User: What is the target?

Advisor: It is actin-related protein 3 from Polyneoptera, possibly just one domain of it. Binding effects are judged by computer here, so structures and outcomes alike are predicted, not measured.

User: Here are the target and a 63-residue minibinder. Where do they meet?

Target: MSHTFNPSPPVIIDVGTGYTKMGYSNNTRPNYIIPTIHSAKDYSKVSASQLLGTEDLDFFIGQEGIDKAPLYTPINIMKAGQCENWDAMEQFWEHCFFRYLRCEPEDHAVPLTEPPLNSPDNRGYTAEIMFETFNVPYLYIGMQAMLAIAASWGAGKKKGR

Starting binder: MATRKEVAKSLIEFVEIRKEKGIKDVHYVLPKDEMKNIKEYLLKGPKSYDESLKYLREELKKL

A model of the two together, with the target as the first chain:
Amino acid sequence: MSHTFNPSPPVIIDVGTGYTKMGYSNNTRPNYIIPTIHSAKDYSKVSASQLLGTEDLDFFIGQEGIDKAPLYTPINIMKAGQCENWDAMEQFWEHCFFRYLRCEPEDHAVPLTEPPLNSPDNRGYTAEIMFETFNVPYLYIGMQAMLAIAASWGAGKKKGR
Amino acid sequence: MATRKEVAKSLIEFVEIRKEKGIKDVHYVLPKDEMKNIKEYLLKGPKSYDESLKYLREELKKL
Repeated sequence: MSHTFNPSPPVIIDVGTGYTKMGYSNNTRPNYIIPTIHSAKDYSKVSASQLLGTEDLDFFIGQEGIDKAPLYTPINIMKAGQCENWDAMEQFWEHCFFRYLRCEPEDHAVPLTEPPLNSPDNRGYTAEIMFETFNVPYLYIGMQAMLAIAASWGAGKKKGR
Repeated sequence: MATRKEVAKSLIEFVEIRKEKGIKDVHYVLPKDEMKNIKEYLLKGPKSYDESLKYLREELKKL
């Protein structure tokens, strides 16, 4: 009967090759679905007049980054479920937490997905970034595809609650 | 700001729900405190829901 309100539910980030789904585990669906894209400013393509422009950020992610081409060069962070660029992945996660979810990562457990044949080294890089850069207290890494994580978002829906 | 205890409880609930729904998942649960031993921890392999719940419930008792 005494169901305590949970002010800090787990924050799920499911990085797919094409799209990233993210949100609180107690929601019935993801709060955000964005392209898995990192767009860095390419200073070799910037004219002197464009340097005087209003864009101050070194990078964007998601659709916003796609819309900034060609001044910002979009790249796919993932290939066949594998991370291709860990610096870009760290910046992508940063915007997931602070620009989209707008949460304090240190206040949440973070369930993540990984591909079926992920290497121990890649799993280690993920953990190092999450703990060292974002100071998360607990990390959950699921071995199953995004369906397992998405099922968590929809796990209680069939009861009509 | 959430306490470490509140965060651990929320993760326990997350894992319990996945187990109750029968979601077939082997996984890793990593506390920040194990960071210096991450490679060694990861080499032990993935956990079942029951193994993770046992670990998290023991962690909760320490908090």

Advisor: The site centres on the target's strand from Y138 to G142. The binder's strand pairs with it through backbone hydrogen bonds, while its first helix lies across target P10, A109, Y138 and Y140. Its second helix meets target R123, A127 and F131, and its third reaches target Y138.

User: Each step alters the parent sequence, the best binder so far. How does the substitution L56→F fare?

Advisor: It is predicted to fare worse, so it is dropped. Either side chain rests on target Y138 from the third helix, but the variant loses hydrogen bonds from binder E59 to that tyrosine and from binder A2 to target D107. The bulkier ring may disturb the fit.

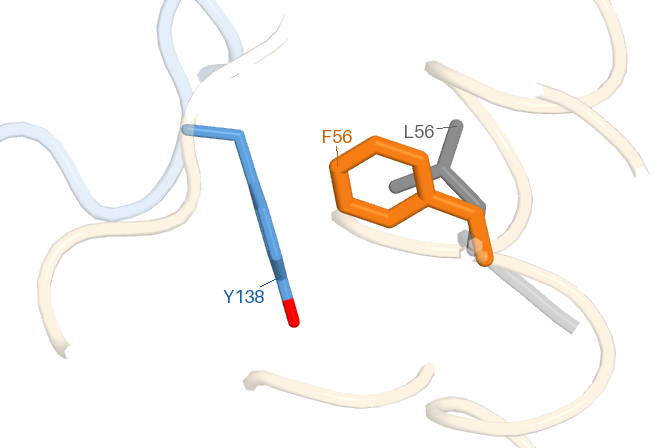
Binder L56→F beside target Y138, with the old side chain gray, the new one orange and target residues blue. Throughout, dashed lines are the polar contacts of just the one model drawn; some don't hold up in repeat predictions, and the text doesn't count them.

User: After F14→Q and V26→Y, how well does it bind?

Advisor: Probably far less well than before. Binder F14, in the first helix, fills a largely nonpolar patch including target P10, I12, P111 and Y140, which polar glutamine only skims. In the loop, binder Y26 adds a hydrogen bond to target E114, but its neighbour D25 loses those to target Y140 and M143. Losing the ring is a plausible cause, though the substitutions are not tested separately.

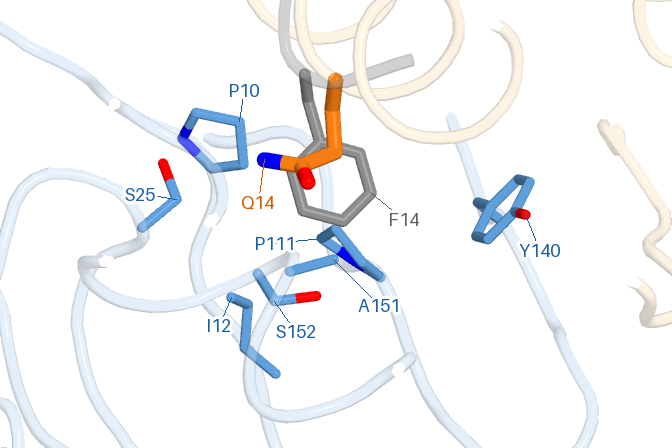
Binder F14→Q with target P10, I12, S25, P111 and Y140 among the residues around it.

User: Is binding better after V7→A, or not?

Advisor: Not better; it is predicted to be about unchanged, so the parent sequence stays. In the first helix, alanine still touches target P137 and Y138 but falls short of D107, H108 and A109. Valine's extra reach apparently adds little.

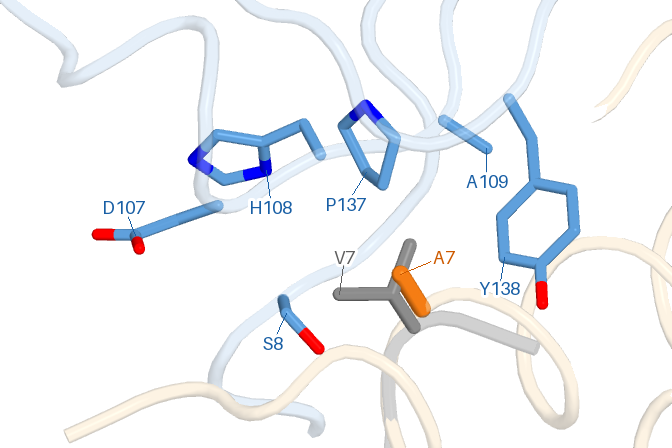
Binder V7→A near target D107, H108, A109, P137 and Y138.

User: With L11→A and K21→L, is it expected to keep, gain or lose binding?

Advisor: Likely to keep it, and neither is adopted. Both sit in the first helix. Binder A11 holds on to target Y138 but lets go of A109, while binder L21 finds target A151, where lysine has no steady partner. A nonpolar gain may offset a nonpolar loss, or both may be minor.

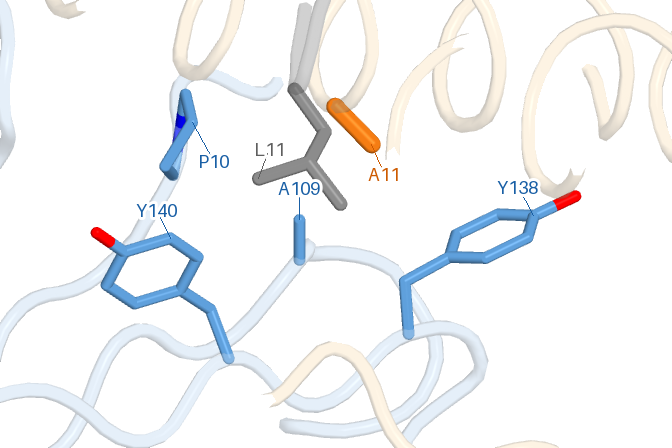
Binder L11→A near target P10, A109, Y138 and Y140.

User: How does S10→G compare with the parent sequence?

Advisor: About equally in the prediction, so serine stays. From the first helix, it hydrogen-bonds to the backbone of target S8 and leans on P10. Glycine only grazes target N6 and P10, which suggests that bond is dispensable.

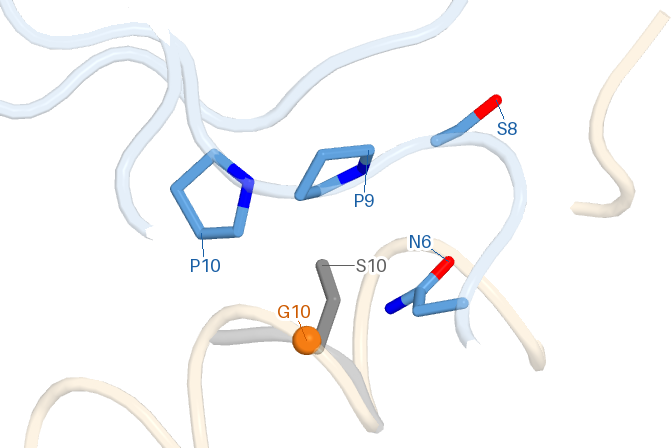
Binder S10→G beside target N6, S8, P9 and P10.

User: How well does it bind after H27→Y?

Advisor: Probably less well, so tyrosine is set aside. This loop position, just before the binder's strand, touches target Y140 with either ring. Binder V29 loses its contact with Y140, but that also happens with V7→A at no clear cost, so the contacts leave the drop unexplained.

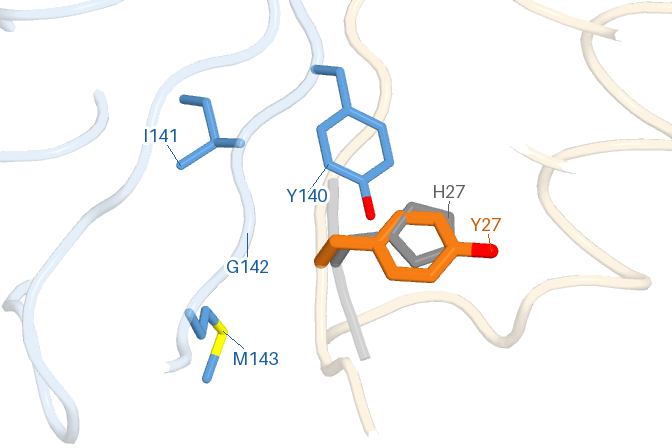
Binder H27→Y beside target Y140 through M143.

User: Do R4→M and L30→T improve binding, or not?

Advisor: No, it is predicted to be worse, and both are dropped. In the first helix, methionine lies against target P137 and Y138 but lacks arginine's hydrogen bond to Y138. On the binder's strand, threonine keeps the backbone pairing with target L139 and the contact with F131, but loses leucine's packing against L139. A small polar group may suit that greasy spot poorly, though either substitution could be responsible.

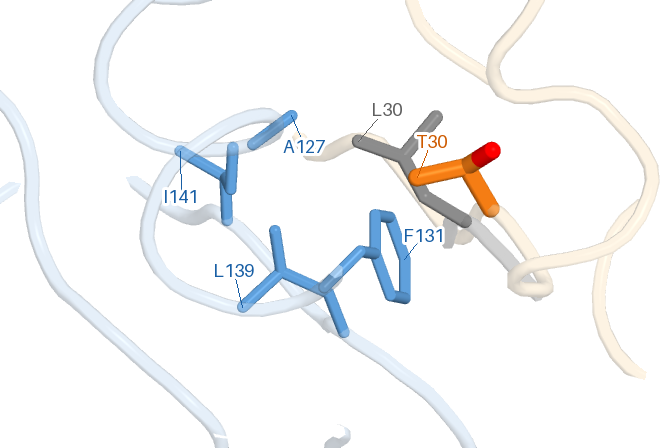
Binder L30→T near target A127, F131, L139 and I141.

User: Should E13→D keep, gain or lose binding?

Advisor: It is likely to keep it, leaving the parent sequence in place. Binder E13, in the first helix, only brushes target N6, and the shorter aspartate has no lasting contact. There seems little to lose here.

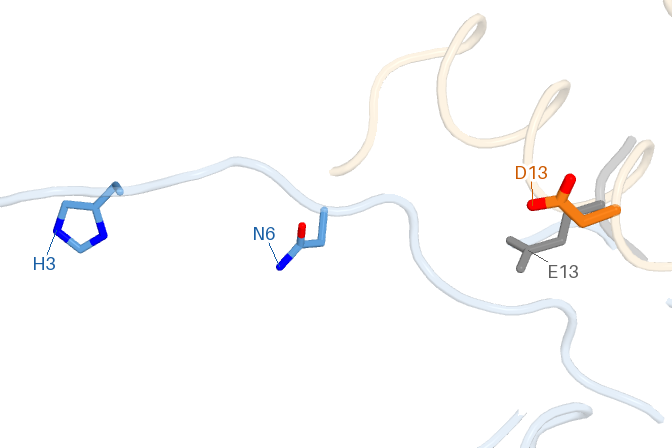
Binder E13→D near target H3 and N6.

User: How does the Y28→W variant fare?

Advisor: It is predicted to fare about equally and is not taken up. On the binder's strand, tryptophan loses tyrosine's hydrogen bond to target R123, yet still lies against that arginine and pairs with the backbone of I141. A broad aromatic face may be enough.

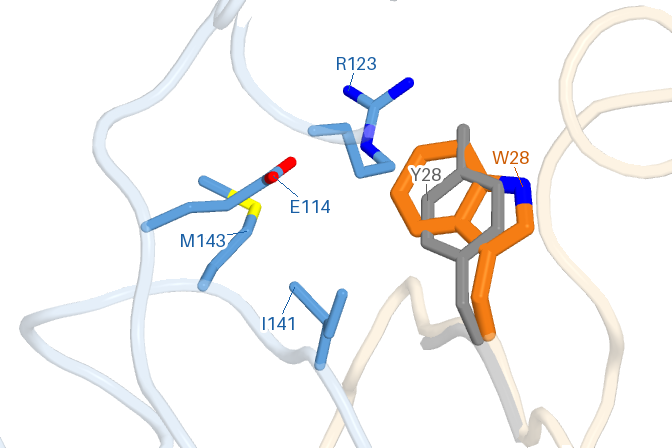
Binder Y28→W near target E114, R123, I141 and M143.

User: After M1→H, how well does it bind?

Advisor: Probably about as well as before, so methionine stays. It hardly meets target E106 and D107, whereas histidine hydrogen-bonds to D107. At an exposed chain end, competition from water may leave such a bond worth little.

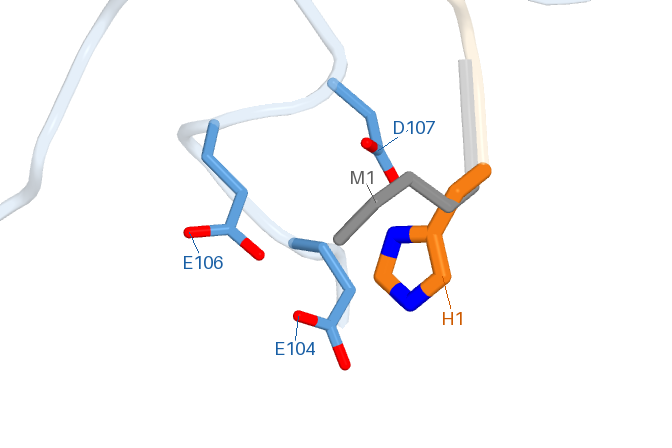
Binder M1→H near target E104, E106 and D107.

User: Is binding better with R4→K, or not?

Advisor: No better and no worse in the model, so arginine stays. Lysine still lies along target Y138, although hydrogen bonds to that tyrosine from binder positions 4 and 59 both disappear. Covering the ring may matter more than bonding to it.

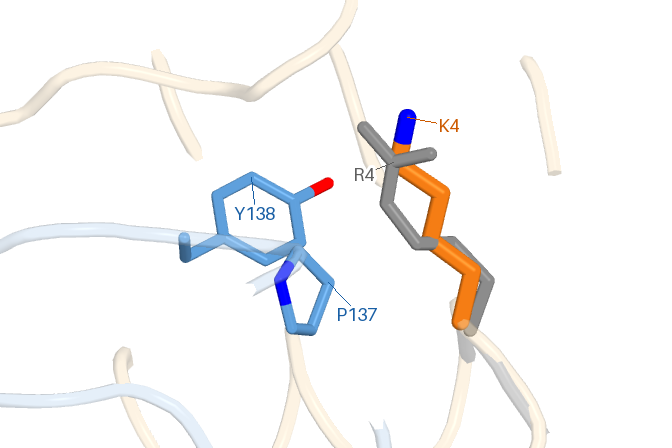
Binder R4→K beside target P137 and Y138.

User: Would E13→L with H27→F keep, gain or lose binding?

Advisor: It is likely to keep it, and neither is carried forward. Binder L13 has no steady target partner, and binder F27 meets target Y140 as histidine does. Given tyrosine's poorer showing, its hydroxyl may be more of a problem than its ring, although the second substitution blurs the comparison.

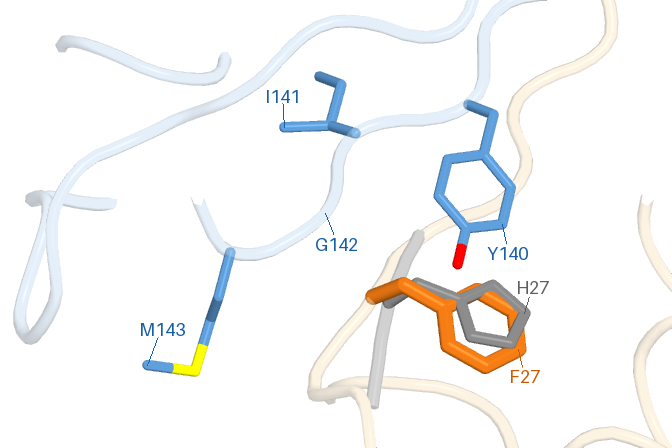
Binder H27→F beside target Y140 through M143.

User: How do V26→K and L56→K fare together?

Advisor: They are predicted to fare far worse and are discarded. Binder K26 loses valine's packing and backbone bonding with target M143, and binder D25 again loses its hydrogen bonds to target Y140 and M143. Binder K56 still reaches target Y138, but puts a charge in a nonpolar residue's place. The loosened loop, that charge or both could be to blame.

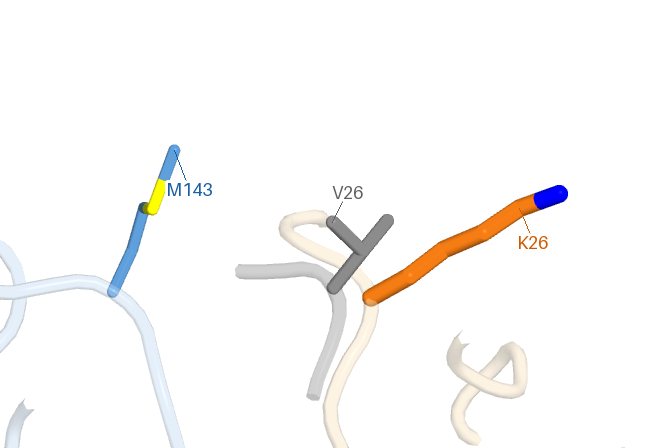
Binder V26→K near target M143.

User: How well does it bind after A2→L?

Advisor: Probably less well, so alanine stays. Near the chain's start, binder A2 forms a backbone hydrogen bond to target D107. Leucine spreads over target P7, S8 and D107, and the bond is lost. Its bulk may shift this end, since the same bond goes with L11→A and K21→L at no clear cost.

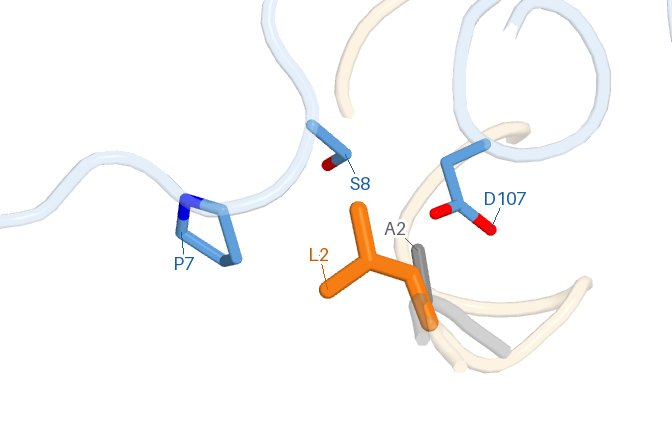
Binder A2→L near target P7, S8 and D107.

User: Is binding better after H27→P, or not?

Advisor: Better, yes, by prediction, and this variant becomes the parent sequence. Proline touches target Y140 as histidine does, and binder E59 loses its hydrogen bond to target Y138, so the contacts do not explain the gain. Proline restricts the backbone and may hold the loop in a shape suited to the strand pairing that follows.

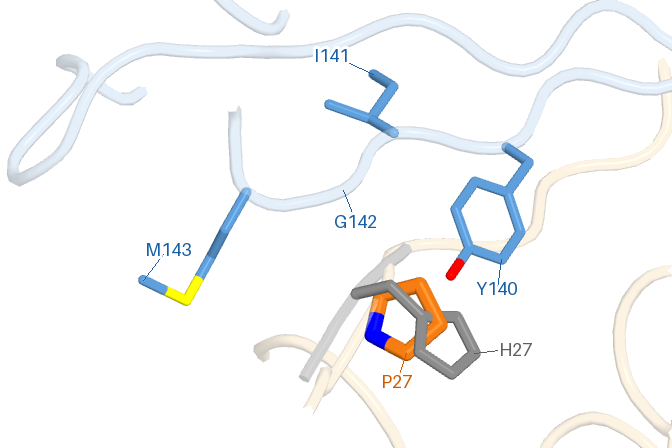
Binder H27→P beside target Y140 through M143.

User: Are A8→V and L56→F expected to keep, gain or lose binding?

Advisor: They are likely to lose a great deal, so neither is kept. Both enlarge side chains that touch target Y138, from the first and third helices. Binder E59 regains its hydrogen bond to that tyrosine, but binder R4 loses its own, and binder V7 leaves target P137. Crowding would fit the earlier L56→F result, though valine's share is unknown.

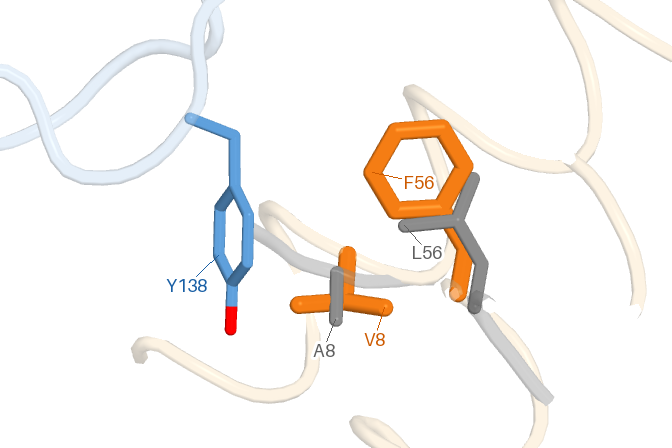
Binder A8→V and L56→F around target Y138.

User: How does the variant with V26→E and P31→F fare?

Advisor: It is predicted to fare better, and both are carried forward. In this parent sequence, binder V26 already lacks a steady target contact, and glutamate makes none either. On the binder's strand, phenylalanine replaces proline against target Y138. Binder K32 gains a hydrogen bond to the backbone of target F131, while binder E59 packs against target Y138 and L56 leaves it. Phenylalanine may cover the tyrosine better and suit a strand better than proline, but neither substitution can take sole credit.

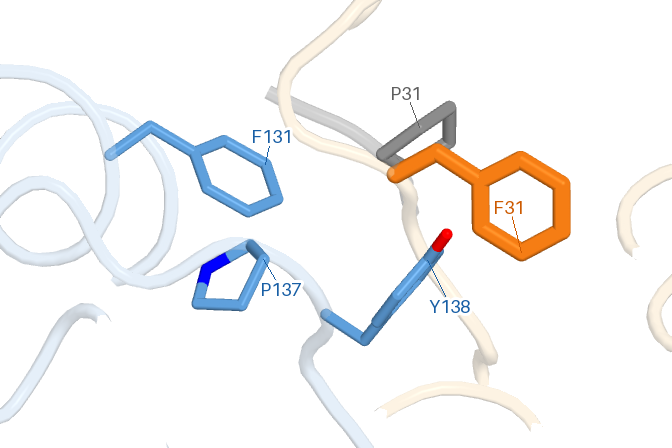
Binder P31→F near target F131, P137 and Y138.

User: Which design comes out best overall?

Advisor: The one carrying V26→E, H27→P and P31→F, which has a confidently modelled interface and is predicted to bind better than the start.

Final binder: MATRKEVAKSLIEFVEIRKEKGIKDEPYVLFKDEMKNIKEYLLKGPKSYDESLKYLREELKKL

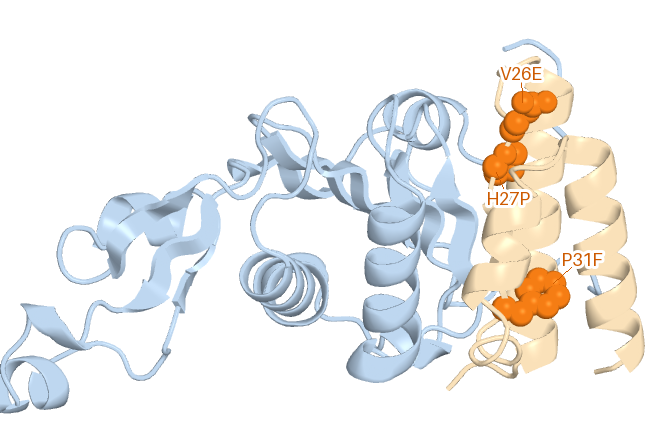
The final complex, with the target pale blue, the binder pale orange and side chains that differ from the start as orange spheres.

User: What does this target want from a binder?

Advisor: The predictions favor a strand whose backbone pairs with target P137, L139 and I141 through binder positions 32, 30 and 28, with nonpolar cover on either side. The best design has aromatic F14 in the patch by target P10 and P111, aromatic Y28 against target R123, and L30 against target F131 and L139. Binder D25 supplies hydrogen bonds to target Y140 and M143. Proline is favored at binder position 27, as is the pairing of E26 with F31, whose ring meets target Y138.

The predictions argue against leucine at binder position 2, tyrosine at 27 and phenylalanine at 56. With less certainty, since the evidence comes from paired substitutions, they also disfavor polar replacements for binder F14 and L30, valine at 8, lysine at 56, and changes that pull D25 off the target. Binder positions 1, 7, 10 and 13 tolerate the substitutions tried, and a single side-chain hydrogen bond gained or lost often makes little predicted difference.